Side-chain changes in a minibinder against a bacterial dodecin domain-containing protein

The target is a bacterial dodecin domain-containing protein, with the sequence: MTDHHTYKKVEIVGSSTTTIEDAINNALAEASKSLDLMEWFEVTETRGHIENGKVAHFQVTLKVGFRITNS

The starting minibinder has the sequence: DSTATATIYSKVDDSEPEAEFAEAADFIKENRGADRVTVEIYFADGVSYAITKTKDGITFRGLRGSISFEALKAFDELSAEVV

The two are predicted to dock like this:
């Protein structure tokens, strides 16, 4: 058997009223409740909603990679 | 409905994106009267990004692949400056 693995990616969106990093952490924390073997994430998009001349909240789109358990 | 658009072609990789994001921030500020301002940035390593600002929001997107950590930090700084 070769020493290689197969992975899946899922797209999730995290949000935060404070920072982009908090939005990422919120998304990863929620995903960890249902995904095993998460190994990496990629940020693909960040959106800030503007109200009254300031960012009211951030939404961050992630692709989270995790290993298929039989690999 | 007015739109201002710029494209930045960088001679460096996206691991050091600060100058390009500073230029993008300047363009956005110079064009705050437009309904939509878009800046696309193409780095020497083939990575590219798009930033779009309207009065209701600002969006940062990887055009080819994902957003690096360095670019994410640069965008965070840009958004604080132009919003």

All structures and binding effects described here are computed, so experiments might show something different.

1. The first round combines F60G and I67E. Binder F60 makes a backbone hydrogen bond with target T46, while binder I67 makes one with target V43 and lies against V43, T44 and E45. What the pair produces is far weaker predicted binding, and the starting design remains the current lead. No reliable bound arrangement emerges. Glycine may loosen the strand, and glutamate may be repelled by target E45, but their effects cannot be separated.

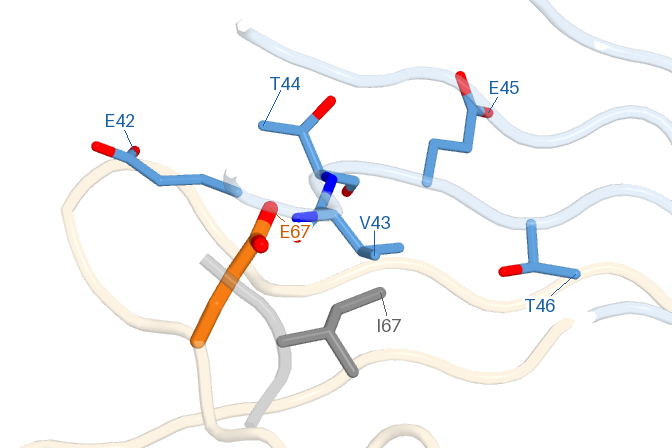
I67E, overlaid on the earlier design's pose, with the old side chain gray, the new one orange and target E42 to T46 blue. The close-ups each come from a single predicted structure, whose polar contacts are dashed; only those that persist from model to model count as bonds in the text.

2. T59W replaces a binder strand threonine that rests against target E45. The variant is predicted to engage the target far less strongly than the current lead does, and is set aside. It cannot be placed on the target with confidence. The large indole ring may not fit where the binder and target strands run side by side.

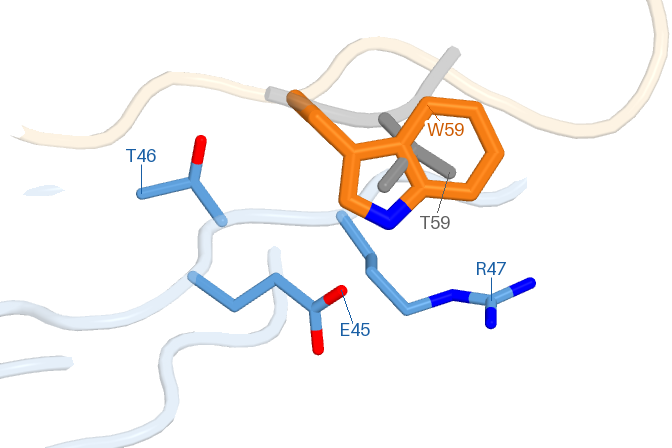
T59W beside target E45, T46 and R47.

3. F60L and G62A alter two binder strand residues whose backbones hydrogen-bond to target T46 and T44, respectively. Given these changes, predicted binding rises, and the variant becomes the current lead. Both bonds persist, and each new side chain now also contacts its partner threonine, although binder D76 slips away from target I20. Leucine and alanine probably fit well against the threonine methyl groups, but neither can be credited alone.

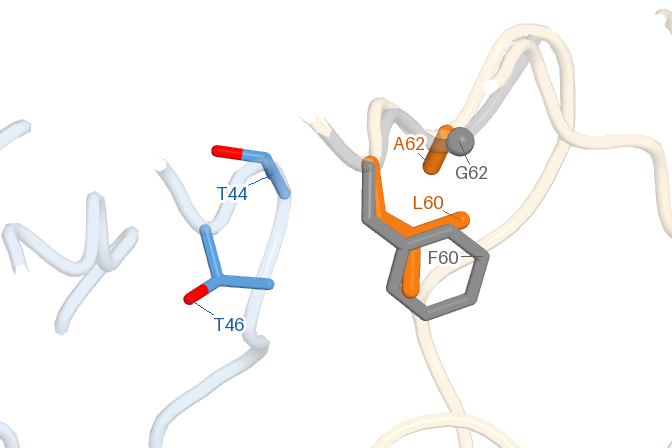
F60L and G62A with target T44 and T46.

4. T59Q and A62Y come next. Binder T59 lies against target E45 and R47, and binder A62 meets target T44 through both backbone and side chain. The result is much weaker modelled binding, so neither change is kept. No dependable complex is obtained. Tyrosine may overfill the space that alanine occupies, though glutamine could also contribute.

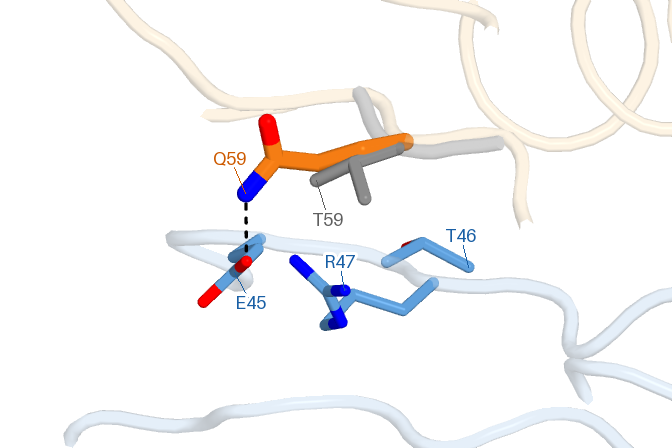
T59Q near target E45, T46 and R47.

5. T59D puts an acid in place of the same binder threonine, next to target E45 and R47. This variant is expected to engage the target about as strongly as the current lead, which is retained. The aspartate still touches target E45, bringing like charges together. Nearby target R47 may offset the repulsion, and a short side chain presumably avoids crowding.

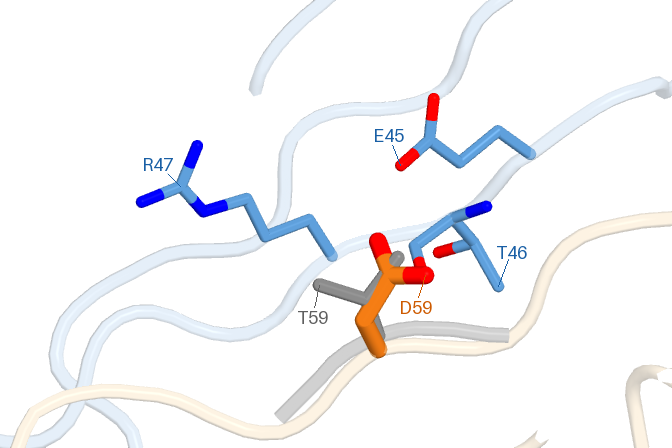
T59D alongside target E45, T46 and R47.

6. A44G changes a binder loop residue with no lasting target contact, while I58T changes a strand residue that lies over target G48 and bonds to its backbone. Computed binding drops sharply, and the pair is discarded. The binder has no convincing placement. Threonine may cover the target glycine less well than the more hydrophobic isoleucine, or the new glycine may make the binder's loop too flexible.

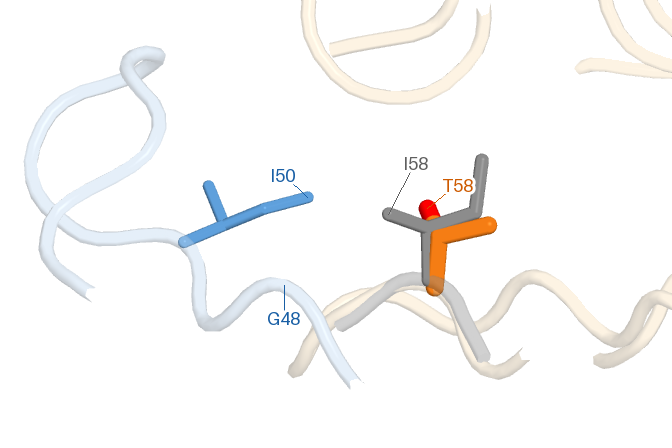
I58T with target G48 and I50.

7. This round joins G57N with L72F. Binder G57 only grazes target G48 and I50, and binder L72, in the second helix, leans on target V43. What these changes produce is weaker predicted binding, leaving the current lead in place. The asparagine reaches target R47, and the phenylalanine contacts target I20 instead of V43. Binder D56 gains a backbone hydrogen bond to target H49, while binder S66 loses target E42. The losses may outweigh the gains, but the contacts do not settle the cause.

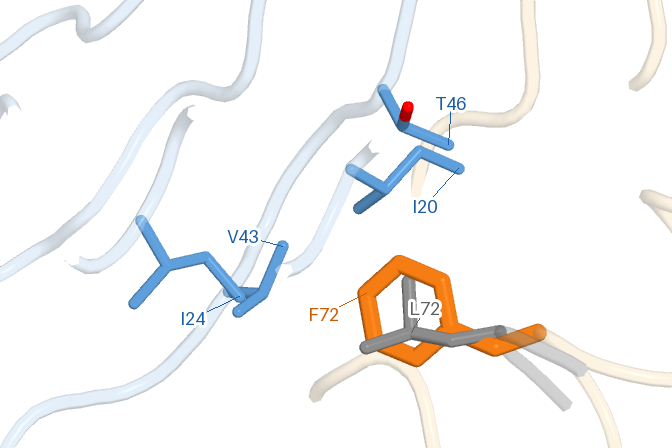
L72F among target I20, I24, V43 and T46.

8. D76E lengthens a binder helix residue that makes only glancing contact with target I20 and F58. The variant is predicted to engage the target far more strongly than the current lead, and replaces it. Glutamate settles against target T19, I20 and F58, and binder L72 now reaches target I20 too. Since the charge is unchanged, the likely benefit is reach: an extra methylene brings the side chain onto this largely hydrophobic patch.

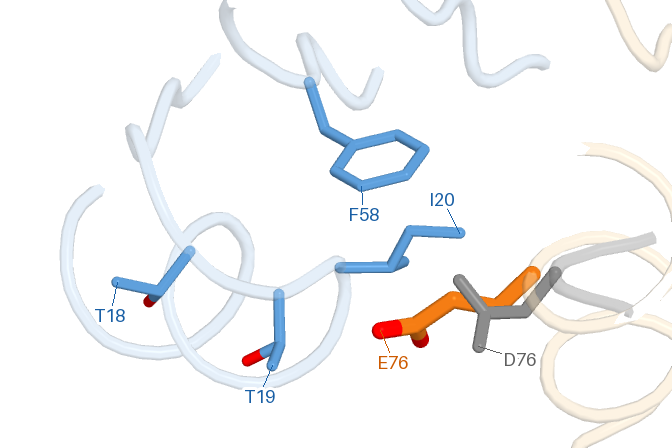
D76E facing target T18, T19, I20 and F58.

9. K55E is paired with V83R. Binder K55 skims target I50 from a loop, whereas the binder's terminal V83 nestles against target I50, K54 and V55. Predicted binding falls steeply, and neither change is carried forward. Glutamate stays at the margin, arginine merely brushes target G53, and binder I58 loses its packing against target G48. Loss of the valine's hydrophobic fit seems the likelier cause, although the charge reversal is not tested separately.

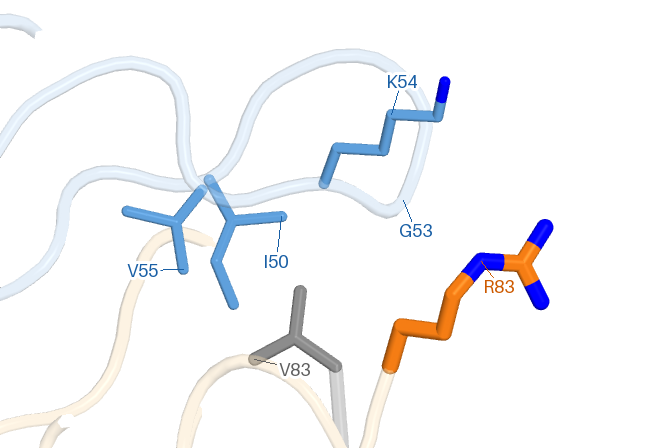
V83R with target I50, G53, K54 and V55.

10. K53L replaces a lysine in the binder's third strand that lightly touches target I50. What it produces is essentially unaltered modelled binding, and the current lead stands. Leucine makes the same faint contact, suggesting that a more hydrophobic side chain gains little unless it also sits closer to the target.

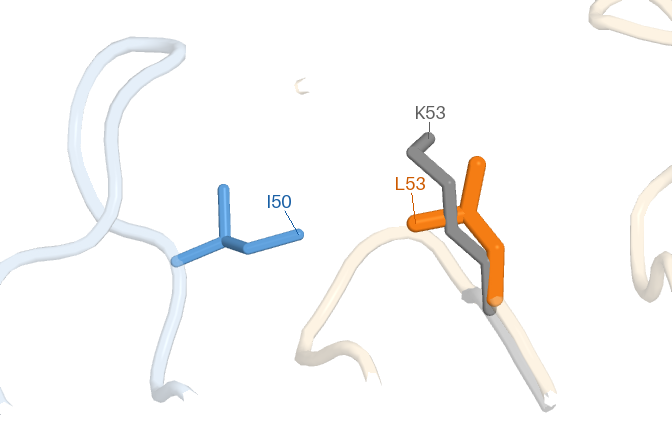
K53L near target I50.

11. K11D reverses the charge of a binder loop residue that has no persistent contact with the target. The variant is computed to bind about as strongly as the current lead and is not adopted. Aspartate likewise stays clear of the interface, which probably explains why its charge matters so little.

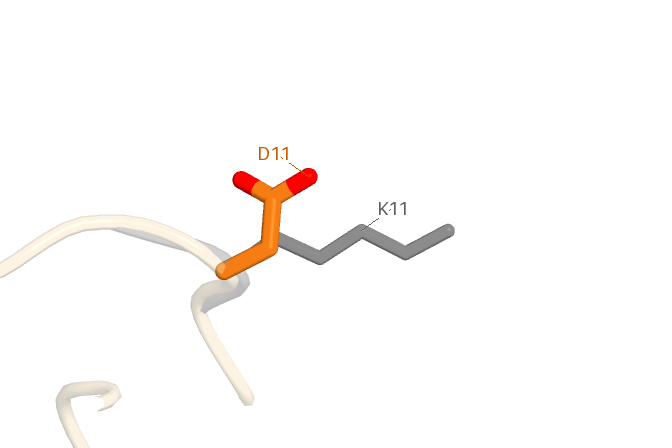
K11D, with no target residue near enough to be drawn.

12. I58Y puts an aromatic ring in place of the binder isoleucine that covers target G48 and pairs with its backbone. Given this change, predicted binding drops greatly, so isoleucine stays. Tyrosine keeps both interactions and adds target I50 and V55, while binder K53 also closes onto target I50. These contacts do not explain the loss. One possibility is that the ring fits only with strain, since binder V83 already occupies the same patch.

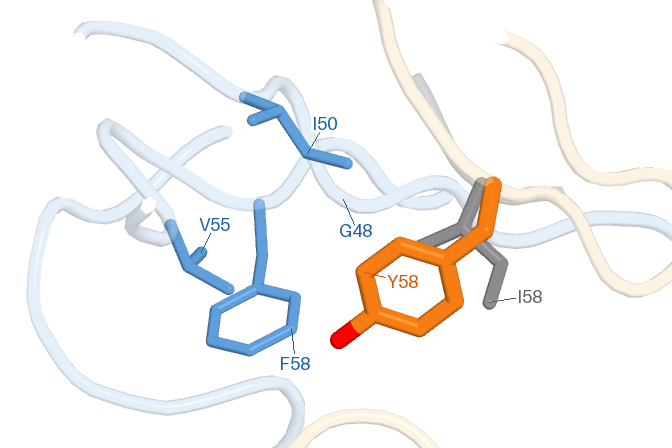
I58Y amid target G48, I50, V55 and F58.

13. I58V and E76A shorten two binder side chains, the first lying over target G48 and the second against target T19, I20 and F58. Together they produce weaker predicted binding and are not kept. Valine retains the backbone bond but no longer packs against the glycine, and alanine scarcely reaches target I20. Binder K53 gains contact with target I50, apparently too little to make up for the lost packing. Either truncation could be responsible.

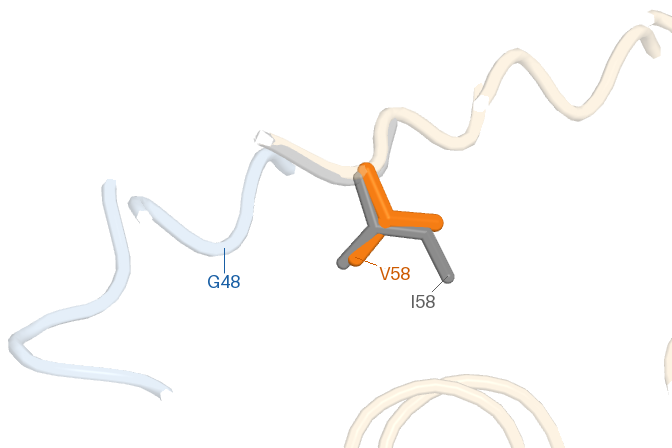
I58V opposite target G48.

14. F75S and V83F act on the binder's second helix and terminus. Binder F75 bridges target I20 and T46, and binder V83 contacts target I50, K54 and V55. The variant is expected to engage the target far less strongly than the current lead, and is dropped. Serine hardly meets the ring's former partners, and the new phenylalanine keeps only target I50. Binder I58, L60 and R61 also lose their packing against target G48, T46 and E45, respectively, suggesting that one or both changes loosen the whole strand.

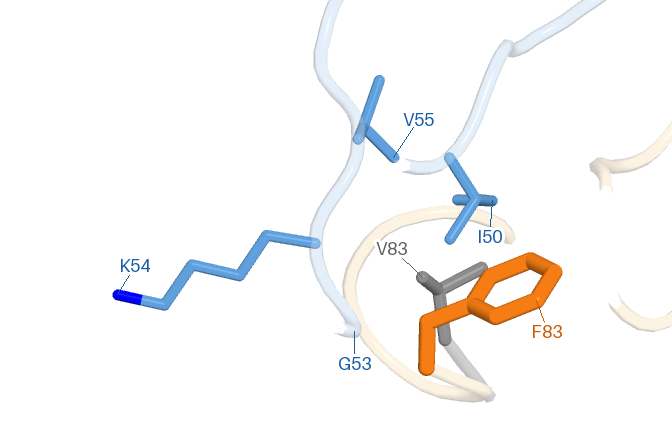
V83F beside target I50, G53, K54 and V55.

15. V83Y alone replaces the binder valine that sits against target I50, K54 and V55. Modelled binding drops, and the current lead is unchanged. Tyrosine contacts only target I50, and binder I58 again loses its packing against target G48. Every variant with a larger residue at this terminus shows that loss, which suggests a site suited to a compact side chain.

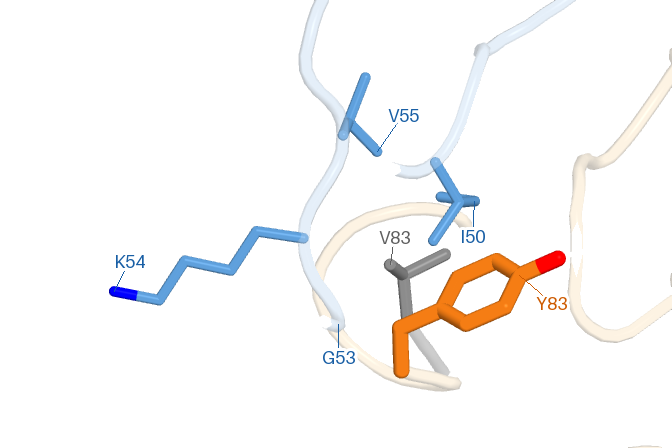
V83Y next to target I50, G53, K54 and V55.

16. R61K and F75Y change binder residues that rest, respectively, on target E45 and on target I20 and T46. What they produce is roughly unaltered predicted binding, so the current lead is kept. Tyrosine preserves the ring's contacts, adds target F58 and hydrogen-bonds to the backbone of target G48. Lysine only skims target T44 and E45, however, and binder I58 and E76 lose their packing against target G48 and I20, respectively. Gains and losses may cancel.

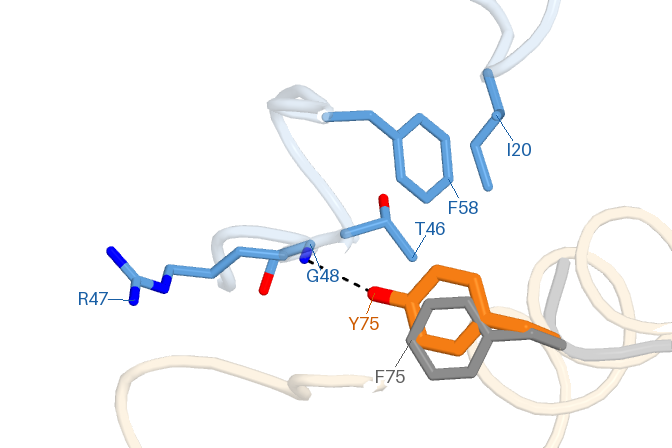
F75Y with target I20, T46, R47, G48 and F58.

17. E76A and V83R are now combined. Binder E76 contacts target T19, I20 and F58, and binder V83 contacts target I50, K54 and V55. The variant is predicted to bind far less strongly than the current lead and is not retained. No trustworthy bound structure results. Each change has already appeared in a poorer variant, and disturbing both patches plausibly leaves the paired strands without enough support.

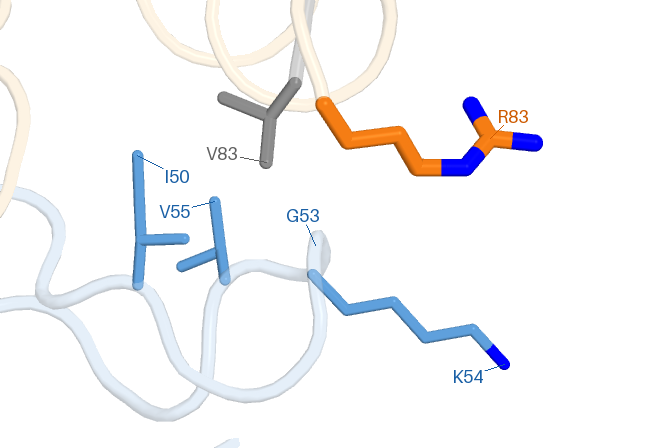
V83R near target I50, G53, K54 and V55.

18. I58E and I67M alter two binder residues that pair with the target's backbone. The first covers target G48, and the second lies along target V43, T44 and E45. Given both, computed binding drops markedly, and the current lead stays. The binder's position on the target becomes uncertain. Burying a carboxylate against glycine is probably costly, although flexible methionine may also fit less well than branched isoleucine.

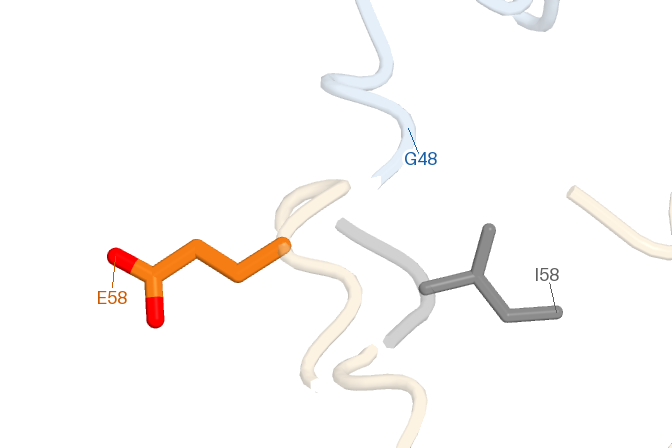
I58E by target G48, with the variant overlaid on the earlier design's pose.

19. A6R changes a residue in the binder's first strand with no sustained target contact, and G57W replaces the binder glycine that grazes target G48 and I50. What the pair produces is tighter predicted binding, and both changes are carried forward. Tryptophan spreads across target R47, G48, H49 and Q59, while binder K53 gains target I50 and binder L72 gains target T46. The new arginine remains off the interface. An indole can lie flat against arginine and histidine, making tryptophan the more plausible contributor, though no variant isolates it.

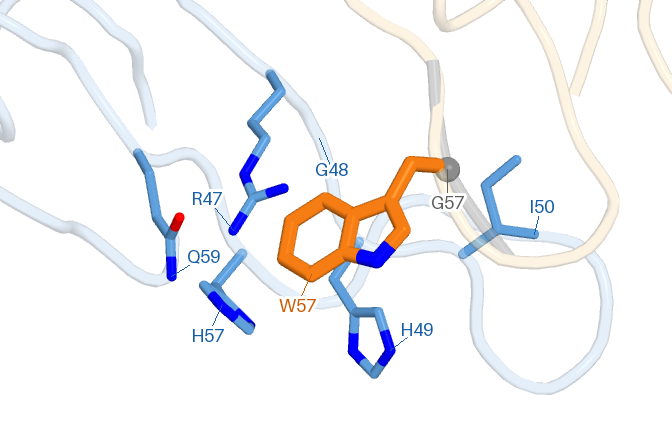
G57W with target R47, G48, H49, I50, H57 and Q59.

The best design overall carries A6R, G57W, F60L, G62A and D76E. Its interface is modelled with confidence, and it is predicted to bind far more strongly than the starting design.

Its sequence is: DSTATRTIYSKVDDSEPEAEFAEAADFIKENRGADRVTVEIYFADGVSYAITKTKDWITLRALRGSISFEALKAFEELSAEVV

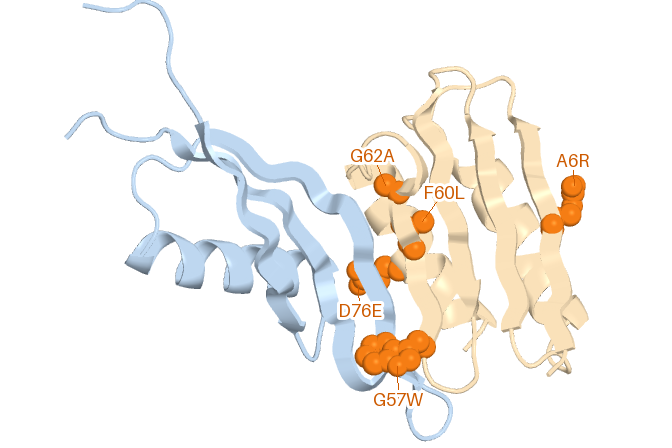
The final complex, with the target pale blue, the binder pale orange and side chains that differ from the start as orange spheres.

The predictions favor a binder that pairs with the target's strand, using backbone hydrogen bonds from binder D56, I58, L60, A62 and I67 to target I50, G48, T46, T44 and V43, respectively. Along this seam they favor modest hydrophobic side chains: isoleucine at binder position 58, leucine at 60 together with alanine at 62, and the retained isoleucine at 67. Binder position 59 accepts a short threonine or aspartate, whereas position 57 has room for tryptophan across target R47 and H49.

Two patches appear to brace this pairing. Around target I20, the predictions favor binder leucine at 72, an aromatic ring at 75 and, most clearly, the reach of glutamate at 76. Around target I50 and V55, they favor a compact valine at binder position 83.

Single changes argue against large aromatic residues at binder positions 58, 59 and 83. Paired changes argue, less decisively, against glycine at 60, tyrosine at 62, polar residues at 58, charge at 67 or 83, and truncation at 75 or 76. Added bulk is expected to help only where it reaches free target surface without disturbing the packing already in place.